User: What is the target, and where is its binding site?

Model: It is a coil-containing protein from Pontosvirinae, possibly just one domain. The site is a helical patch of hydrophobic and acidic side chains, with a neighboring strand and loop. Structures and binding effects alike are predictions from modeling, not measurements.

User: Here is the target: MLKLYRDLNDHQLPWIVVSDTQWGNWKGTIEAAVDSYETNLAAEGVRGEDPYVQNNIRVEAEGLNTEELKLMMVLNG

And the starting 86-residue minibinder: LSLREFKRNPPRDPRELVRAFMEWLEKARRNAKSPEEFYEATATIAALVKRHLGVDVPLPANGGDEAGAMRAYERLMRELRRLLGQ

Predicted structure:
Amino acid sequence: MLKLYRDLNDHQLPWIVVSDTQWGNWKGTIEAAVDSYETNLAAEGVRGEDPYVQNNIRVEAEGLNTEELKLMMVLNG
Amino acid sequence: LSLREFKRNPPRDPRELVRAFMEWLEKARRNAKSPEEFYEATATIAALVKRHLGVDVPLPANGGDEAGAMRAYERLMRELRRLLGQ
Repeated sequence: MLKLYRDLNDHQLPWIVVSDTQWGNWKGTIEAAVDSYETNLAAEGVRGEDPYVQNNIRVEAEGLNTEELKLMMVLNG
Repeated sequence: LSLREFKRNPPRDPRELVRAFMEWLEKARRNAKSPEEFYEATATIAALVKRHLGVDVPLPANGGDEAGAMRAYERLMRELRRLLGQ
């Protein structure tokens, strides 16, 4: 179960994807955020960046797996 | 019907499901920026079809080219039309 967060204060790297067990890294596009999550998940011992240390984040999507999140991006165009 | 809304409250009517998947498949064809993205979107919709309708639609292998992605699209769209009774 994934969450996509937006950091409302960081216009350069506003996107991160996380799950209950793994974090990605903050990235400039949703696609890059998904990719960093997948990279960290495949790598042993890489946790990623904690999104909850940021003051001003918003949940942009939840309840999707990585394939579905990528599909959502294509459908939104 | 957005994918986000679908995951929150999927339609109960199988015909509404099929129409949503057909709409998404059309959008994926229009919006995908590469044959790889198009094929992956098609395969993800096929997985949703299997999960929500119980129909397994085998797709051609991902060749990384537009012709292969279009064959996968046509295979899945044909099955969705069949499920509507066309």

Each round makes substitutions in the incumbent, the best binder so far. The first combines E40K and Y73F, where neither original residue keeps steady contact with the target. Is the target predicted to be held more firmly?

Model: Yes, more firmly, and this becomes the incumbent. Neither new residue makes steady contact either, though binder Arg4 now lies against target Met72. The contacts don't explain the gain, and neither substitution alone can be credited.

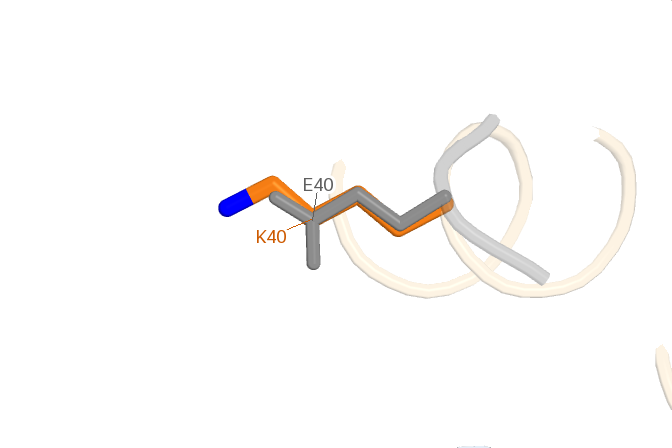
E40K, with no target residue near enough to draw; close-ups show old side chains in gray, new ones in orange and target residues in blue. In every panel, a dashed line is a polar contact in that particular model; the description keeps to bonds found in a majority of the models.

User: Binder Ile45, in helix 3, rests on target Leu71. Should I45L go into affinity maturation?

Model: It's optional; predicted binding seems unaffected, so the incumbent stays. Leucine keeps that contact, suggesting either hydrophobic shape fits. Binder Arg8 also gains a salt bridge to target Glu62, without evident benefit.

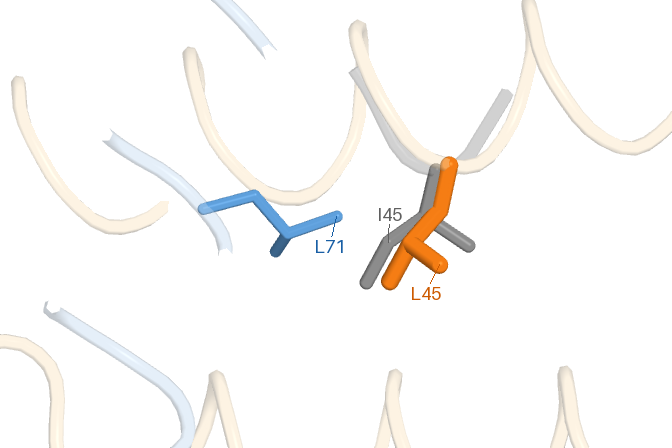
I45L beside target Leu71.

User: Binder Arg4 hydrogen-bonds to the target's Glu60 backbone and touches its Ala61 and Met72. Binder Ala32 and Glu37 meet target Val74, the alanine only faintly. Is modeled binding diminished with R4M, A32V and E37I?

Model: Yes, greatly, and the binder sits differently. Its Met4 has no steady partner, Val32 grazes the target around Ala61, and Ile37 meets target Trp15, Glu60 and Met73. The added hydrophobic surface may favor another placement.

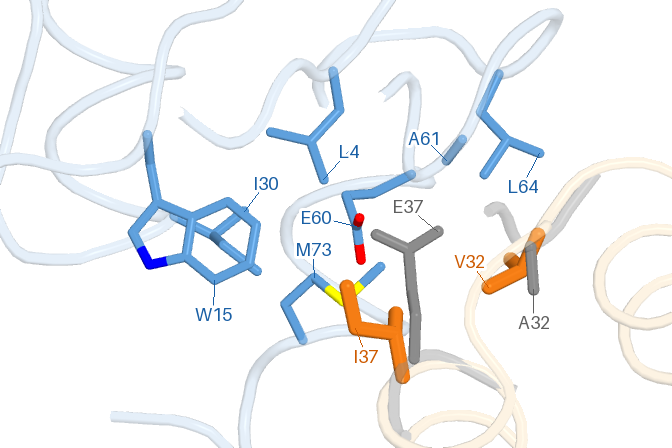
E37I and A32V, with the old binder laid onto the new pose, near target Trp15, Glu60 and Met73.

User: R4E alone replaces that arginine at target Glu60, Ala61 and Met72. Does predicted binding go down?

Model: No, it stays about level, and the incumbent remains. Binder Glu4 merely brushes target Leu64, so the arginine's contacts look dispensable.

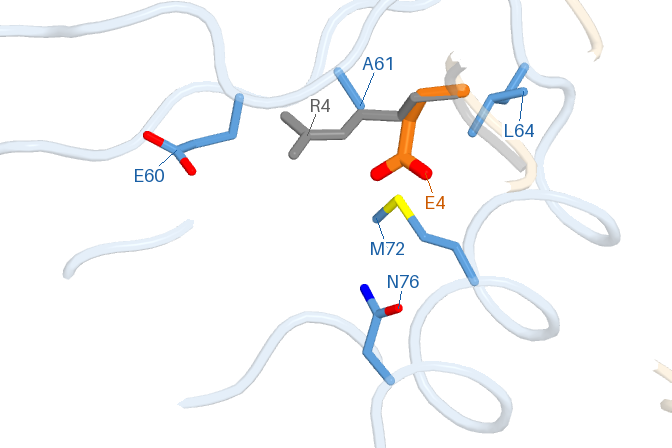
R4E near target Glu60, Ala61, Leu64 and Met72.

User: Binder Leu3, in helix 1, nestles against target Glu68, Leu71 and Met72. Does L3N give a firmer predicted hold?

Model: No, far less firm, and the modeling finds no reliable placement. A polar amide probably cannot replace leucine against this largely oily surface.

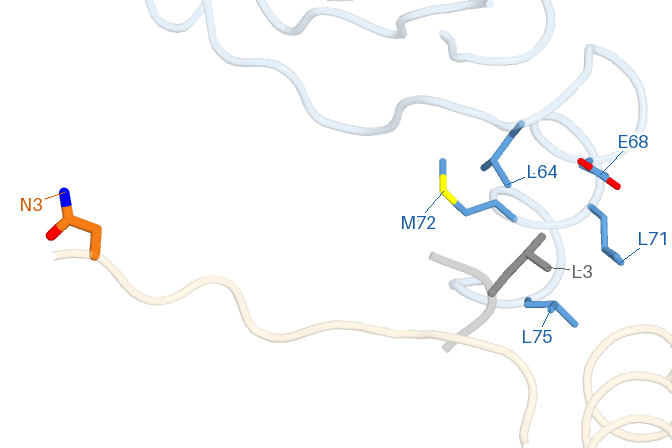
L3N laid onto the earlier pose, among target Leu64, Leu71 and Met72.

User: Binder Lys27 grazes target Leu75, binder Ala32 target Val74, and binder Ala41 target Leu71 and Val74. Should K27H, A32L and A41V go forward?

Model: No; together they severely undermine predicted binding, leaving no trustworthy pose. Enlarging the alanines may crowd the interface, but no one substitution can be blamed.

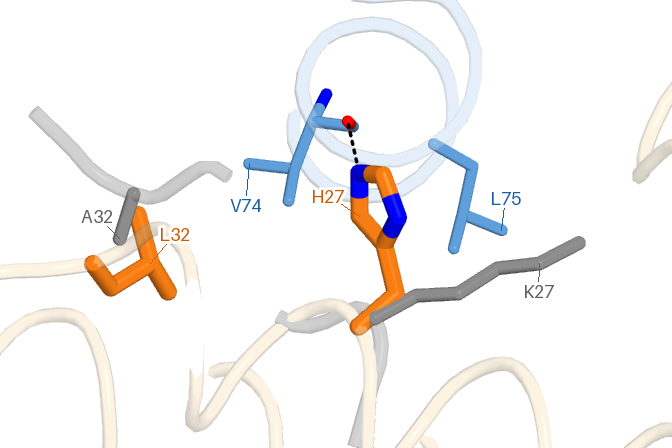
K27H and A32L near target Val74 and Leu75.

User: Binder Glu37, in helix 3, touches target Val74 and lies near target Glu31. Is modeled binding diminished by E37Q?

Model: No, it is enhanced, making this the incumbent. Glutamine keeps the Val74 contact, and binder Arg4 gains a salt bridge to target Glu60. The similarly sized but neutral amide probably relieves repulsion from target Glu31.

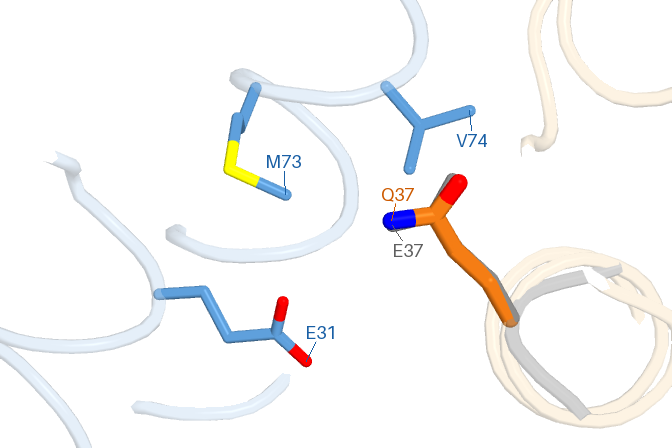
E37Q with target Glu31, Met73 and Val74.

User: Next come K27Y, A28L and L48V. Binder Lys27 skims target Leu75, binder Ala28 target Val74 and Leu75, and binder Leu48 target Glu68 and Leu71. Does predicted binding drop?

Model: Yes, sharply, with no dependable placement. Bulkier residues in helix 2 may hold the binder away from the target helix, though the smaller Val48 could also contribute.

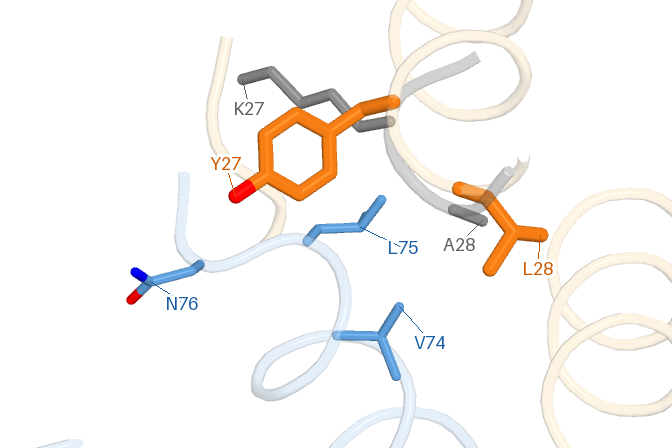
K27Y and A28L near target Val74, Leu75 and Asn76.

User: Binder Leu3 contacts target Leu64, Glu68, Leu71 and Met72; binder Arg4 reaches target Glu60 and Met72; binder Leu48 skims target Glu68 and Leu71. Do L3I, R4D and L48I tighten the predicted hold?

Model: No, it is about as firm, so the incumbent stands. Both isoleucines preserve the leucines' contacts, while binder Asp4 touches target Ala61 instead. Keeping position 3 hydrophobic probably matters more than keeping the salt bridge.

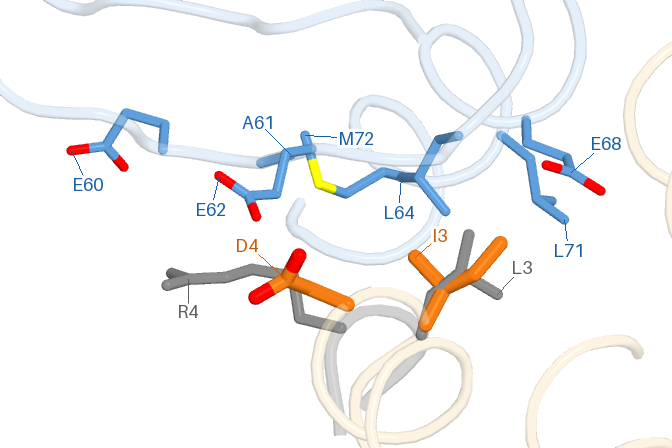
L3I and R4D near target Glu60, Ala61, Leu64, Leu71 and Met72.

User: Should R4E go forward now that binder Arg4 forms a salt bridge with target Glu60?

Model: It's optional; predicted binding seems unaffected, and the incumbent is kept. Binder Glu4 lies against target Ala61 and Leu64 and hydrogen-bonds to the target's Glu62 backbone. Binder Arg51 loses its salt bridge to target Glu68, so gains and losses may cancel.

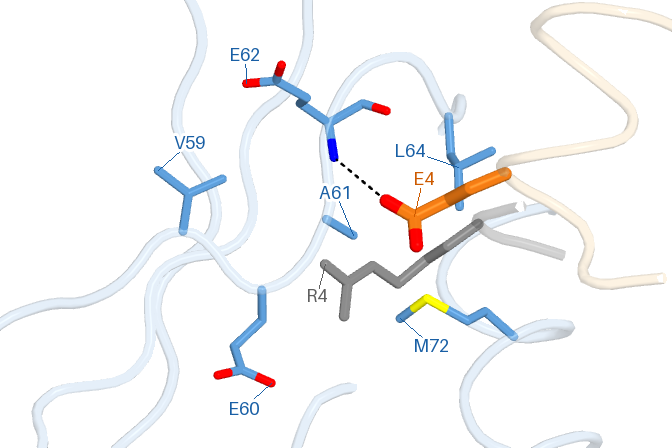
R4E beside target Ala61, Glu62 and Leu64.

User: L3M changes the leucine on target Leu64, Glu68, Leu71 and Met72, while R51K changes the arginine paired with target Glu68. Is modeled binding diminished?

Model: No, it is essentially undiminished, and the incumbent holds. Flexible, hydrophobic methionine keeps those contacts and also reaches target Leu75. Binder Lys51 has no steady partner, and binder Arg4 loses its salt bridge, suggesting neither charge pair is essential.

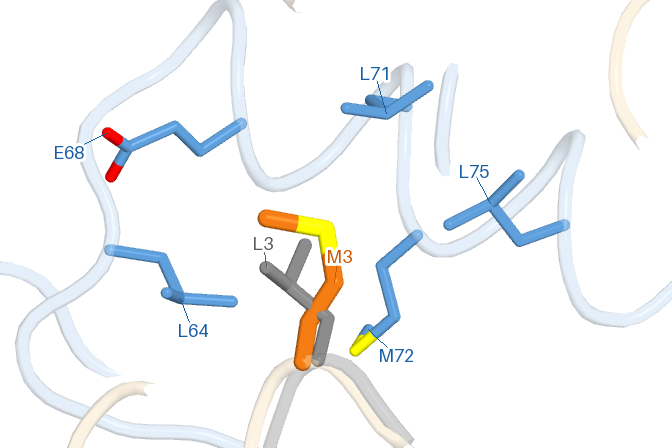
L3M among target Leu64, Glu68, Leu71, Met72 and Leu75.

User: Binder Ala28 lightly touches target Val74 and Leu75, and binder Ala41 target Leu71. With A28V and A41I, does predicted binding fall?

Model: Yes, steeply. Binder Val28 presses on target Val74, and binder Ile41 on target Lys70 and Leu71. However, binder Asn31 loses its hydrogen bond to the target's Leu75 backbone, and binder Arg4 its salt bridge. The branched side chains may wedge the helices apart.

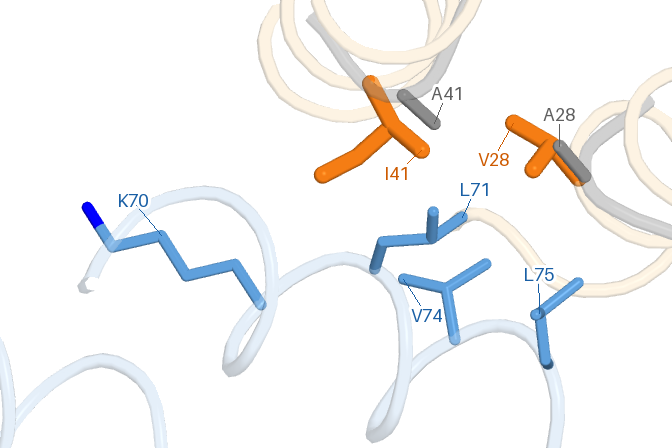
A41I and A28V against target Lys70, Leu71, Val74 and Leu75.

User: Binder Asp65 sits in a loop without steady target contact. Does D65G make the predicted hold firmer?

Model: No, about as firm, so it isn't kept. Glycine makes no steady contact either, and binder Arg4's salt bridge disappears with little apparent cost.

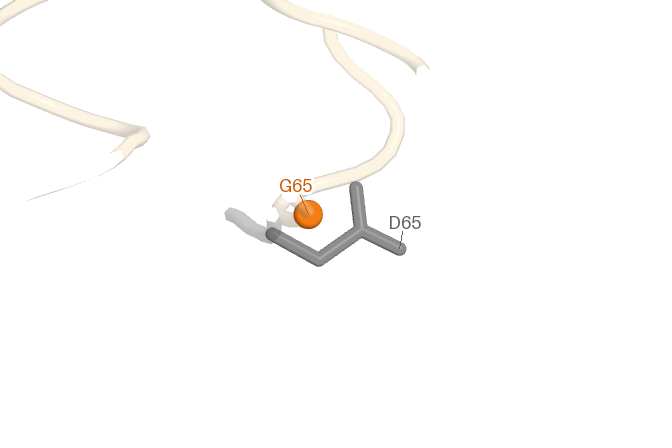
D65G, with no target residue near enough to draw.

User: Binder Ala28 brushes target Val74 and Leu75, binder Gln37 rests on target Val74, and binder Arg51 pairs with target Glu68. Should A28G, Q37A and R51Q go forward?

Model: No; they undermine predicted binding. Glycine retains the faint contacts, but binder Ala37 and Gln51 lose theirs, and binder Leu3 leaves target Leu64. Lost packing and glycine's weak helix preference could both contribute.

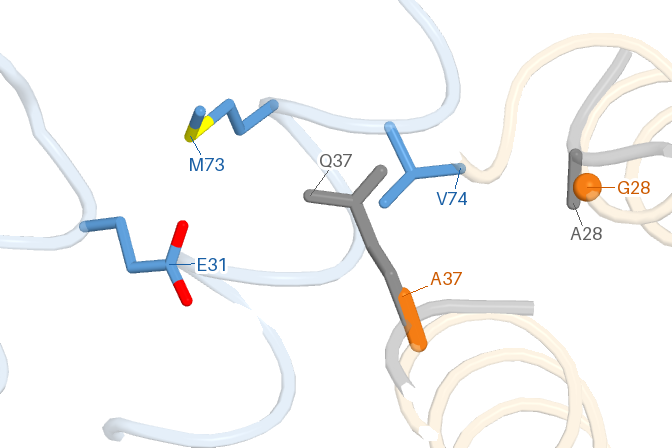
A28G and Q37A near target Glu31, Met73 and Val74.

User: Binder Leu17, in helix 2, has no steady target contact, and binder Leu48 skims target Glu68 and Leu71. Is modeled binding diminished with L17R and L48M?

Model: No, it is about the same, so the incumbent continues. Binder Arg17 still finds no steady partner, and Met48 makes the same light contacts. Binder Lys7 settles against target Glu68 while binder Arg4 loses its salt bridge, perhaps an even trade.

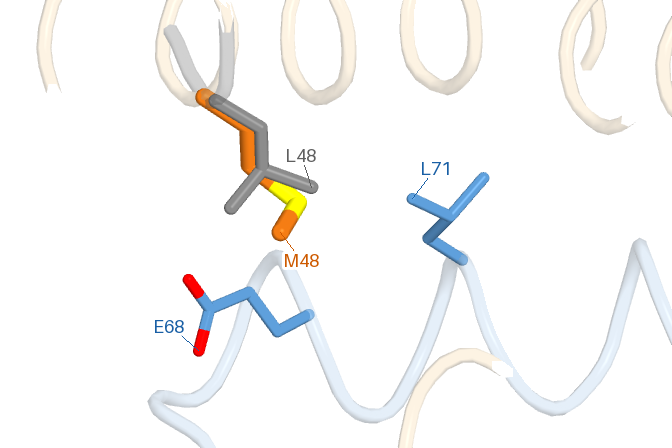
L48M near target Glu68 and Leu71.

User: Now R4E joins L17R and L48M, replacing the arginine on target Glu60 and Met72 along with those leucines. Does predicted binding go down?

Model: No, it goes up, and all three enter the incumbent. Binder Glu4 again meets target Ala61, Leu64 and the Glu62 backbone, while Arg17 and Met48 behave as before. Binder Leu3 trades target Glu68 for Leu75, and binder Lys7 rests on Glu68. Helix 1 may be better seated, but neither R4E nor the pair helped separately, so the credit belongs to the combination.

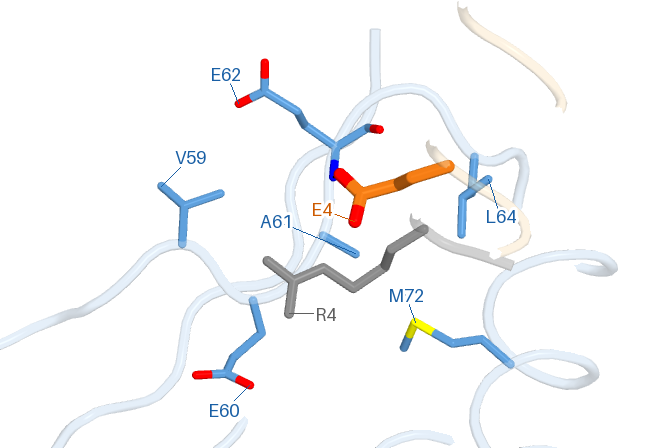
R4E beside target Glu60, Ala61, Glu62 and Leu64.

User: Binder Leu3 now touches target Leu64, Leu71, Met72 and Leu75. Does L3R hold the target more firmly in the prediction?

Model: No, far less firmly, with no credible placement, so the incumbent stays. Burying a charge among those hydrophobic side chains is probably costly, even with target Glu68 nearby.

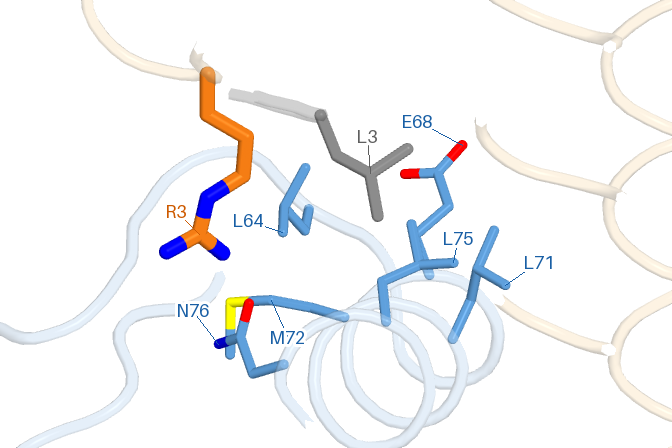
L3R laid onto the earlier pose, among target Leu64, Leu71, Met72 and Leu75.

User: Which design is best overall?

Model: The one carrying R4E, L17R, E37Q, E40K, L48M and Y73F. It is predicted to bind far better than the start, with a confidently modeled interface.

Its sequence is: LSLEEFKRNPPRDPRERVRAFMEWLEKARRNAKSPEQFYKATATIAAMVKRHLGVDVPLPANGGDEAGAMRAFERLMRELRRLLGQ

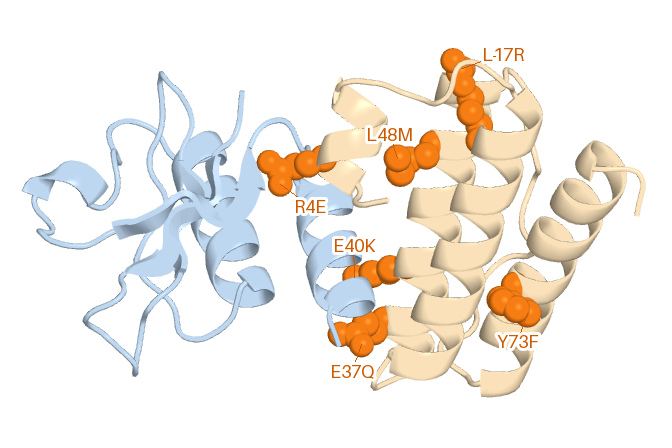
The final complex, with the target pale blue, the binder pale orange and side chains that differ from the start as orange spheres.

User: What does this target want from a binder?

Model: The predictions favor hydrophobic cover for target Leu64, Leu71, Met72 and Leu75. Binder position 3 is central: leucine suits it, and variants with isoleucine or methionine hold level. Binder Trp24 and Lys27 cover target Leu75, while binder Thr44 and isoleucine or leucine at 45 cover target Leu71.

Around that core, they favor neutral glutamine at binder position 37, touching target Val74 without repelling target Glu31. Binder Asn31 hydrogen-bonds to the target's Val74 and Leu75 backbone, though it is never varied. Binder Lys7 and Arg51 pair with target Glu68, the arginine apparently replaceable. Position 4 tolerates either charge, with glutamate favored in combination with Arg17 and Met48.

The predictions argue against asparagine or arginine at binder position 3. They also argue against enlarging binder Ala28, Ala32 and Ala41, although that evidence comes only from combined substitutions.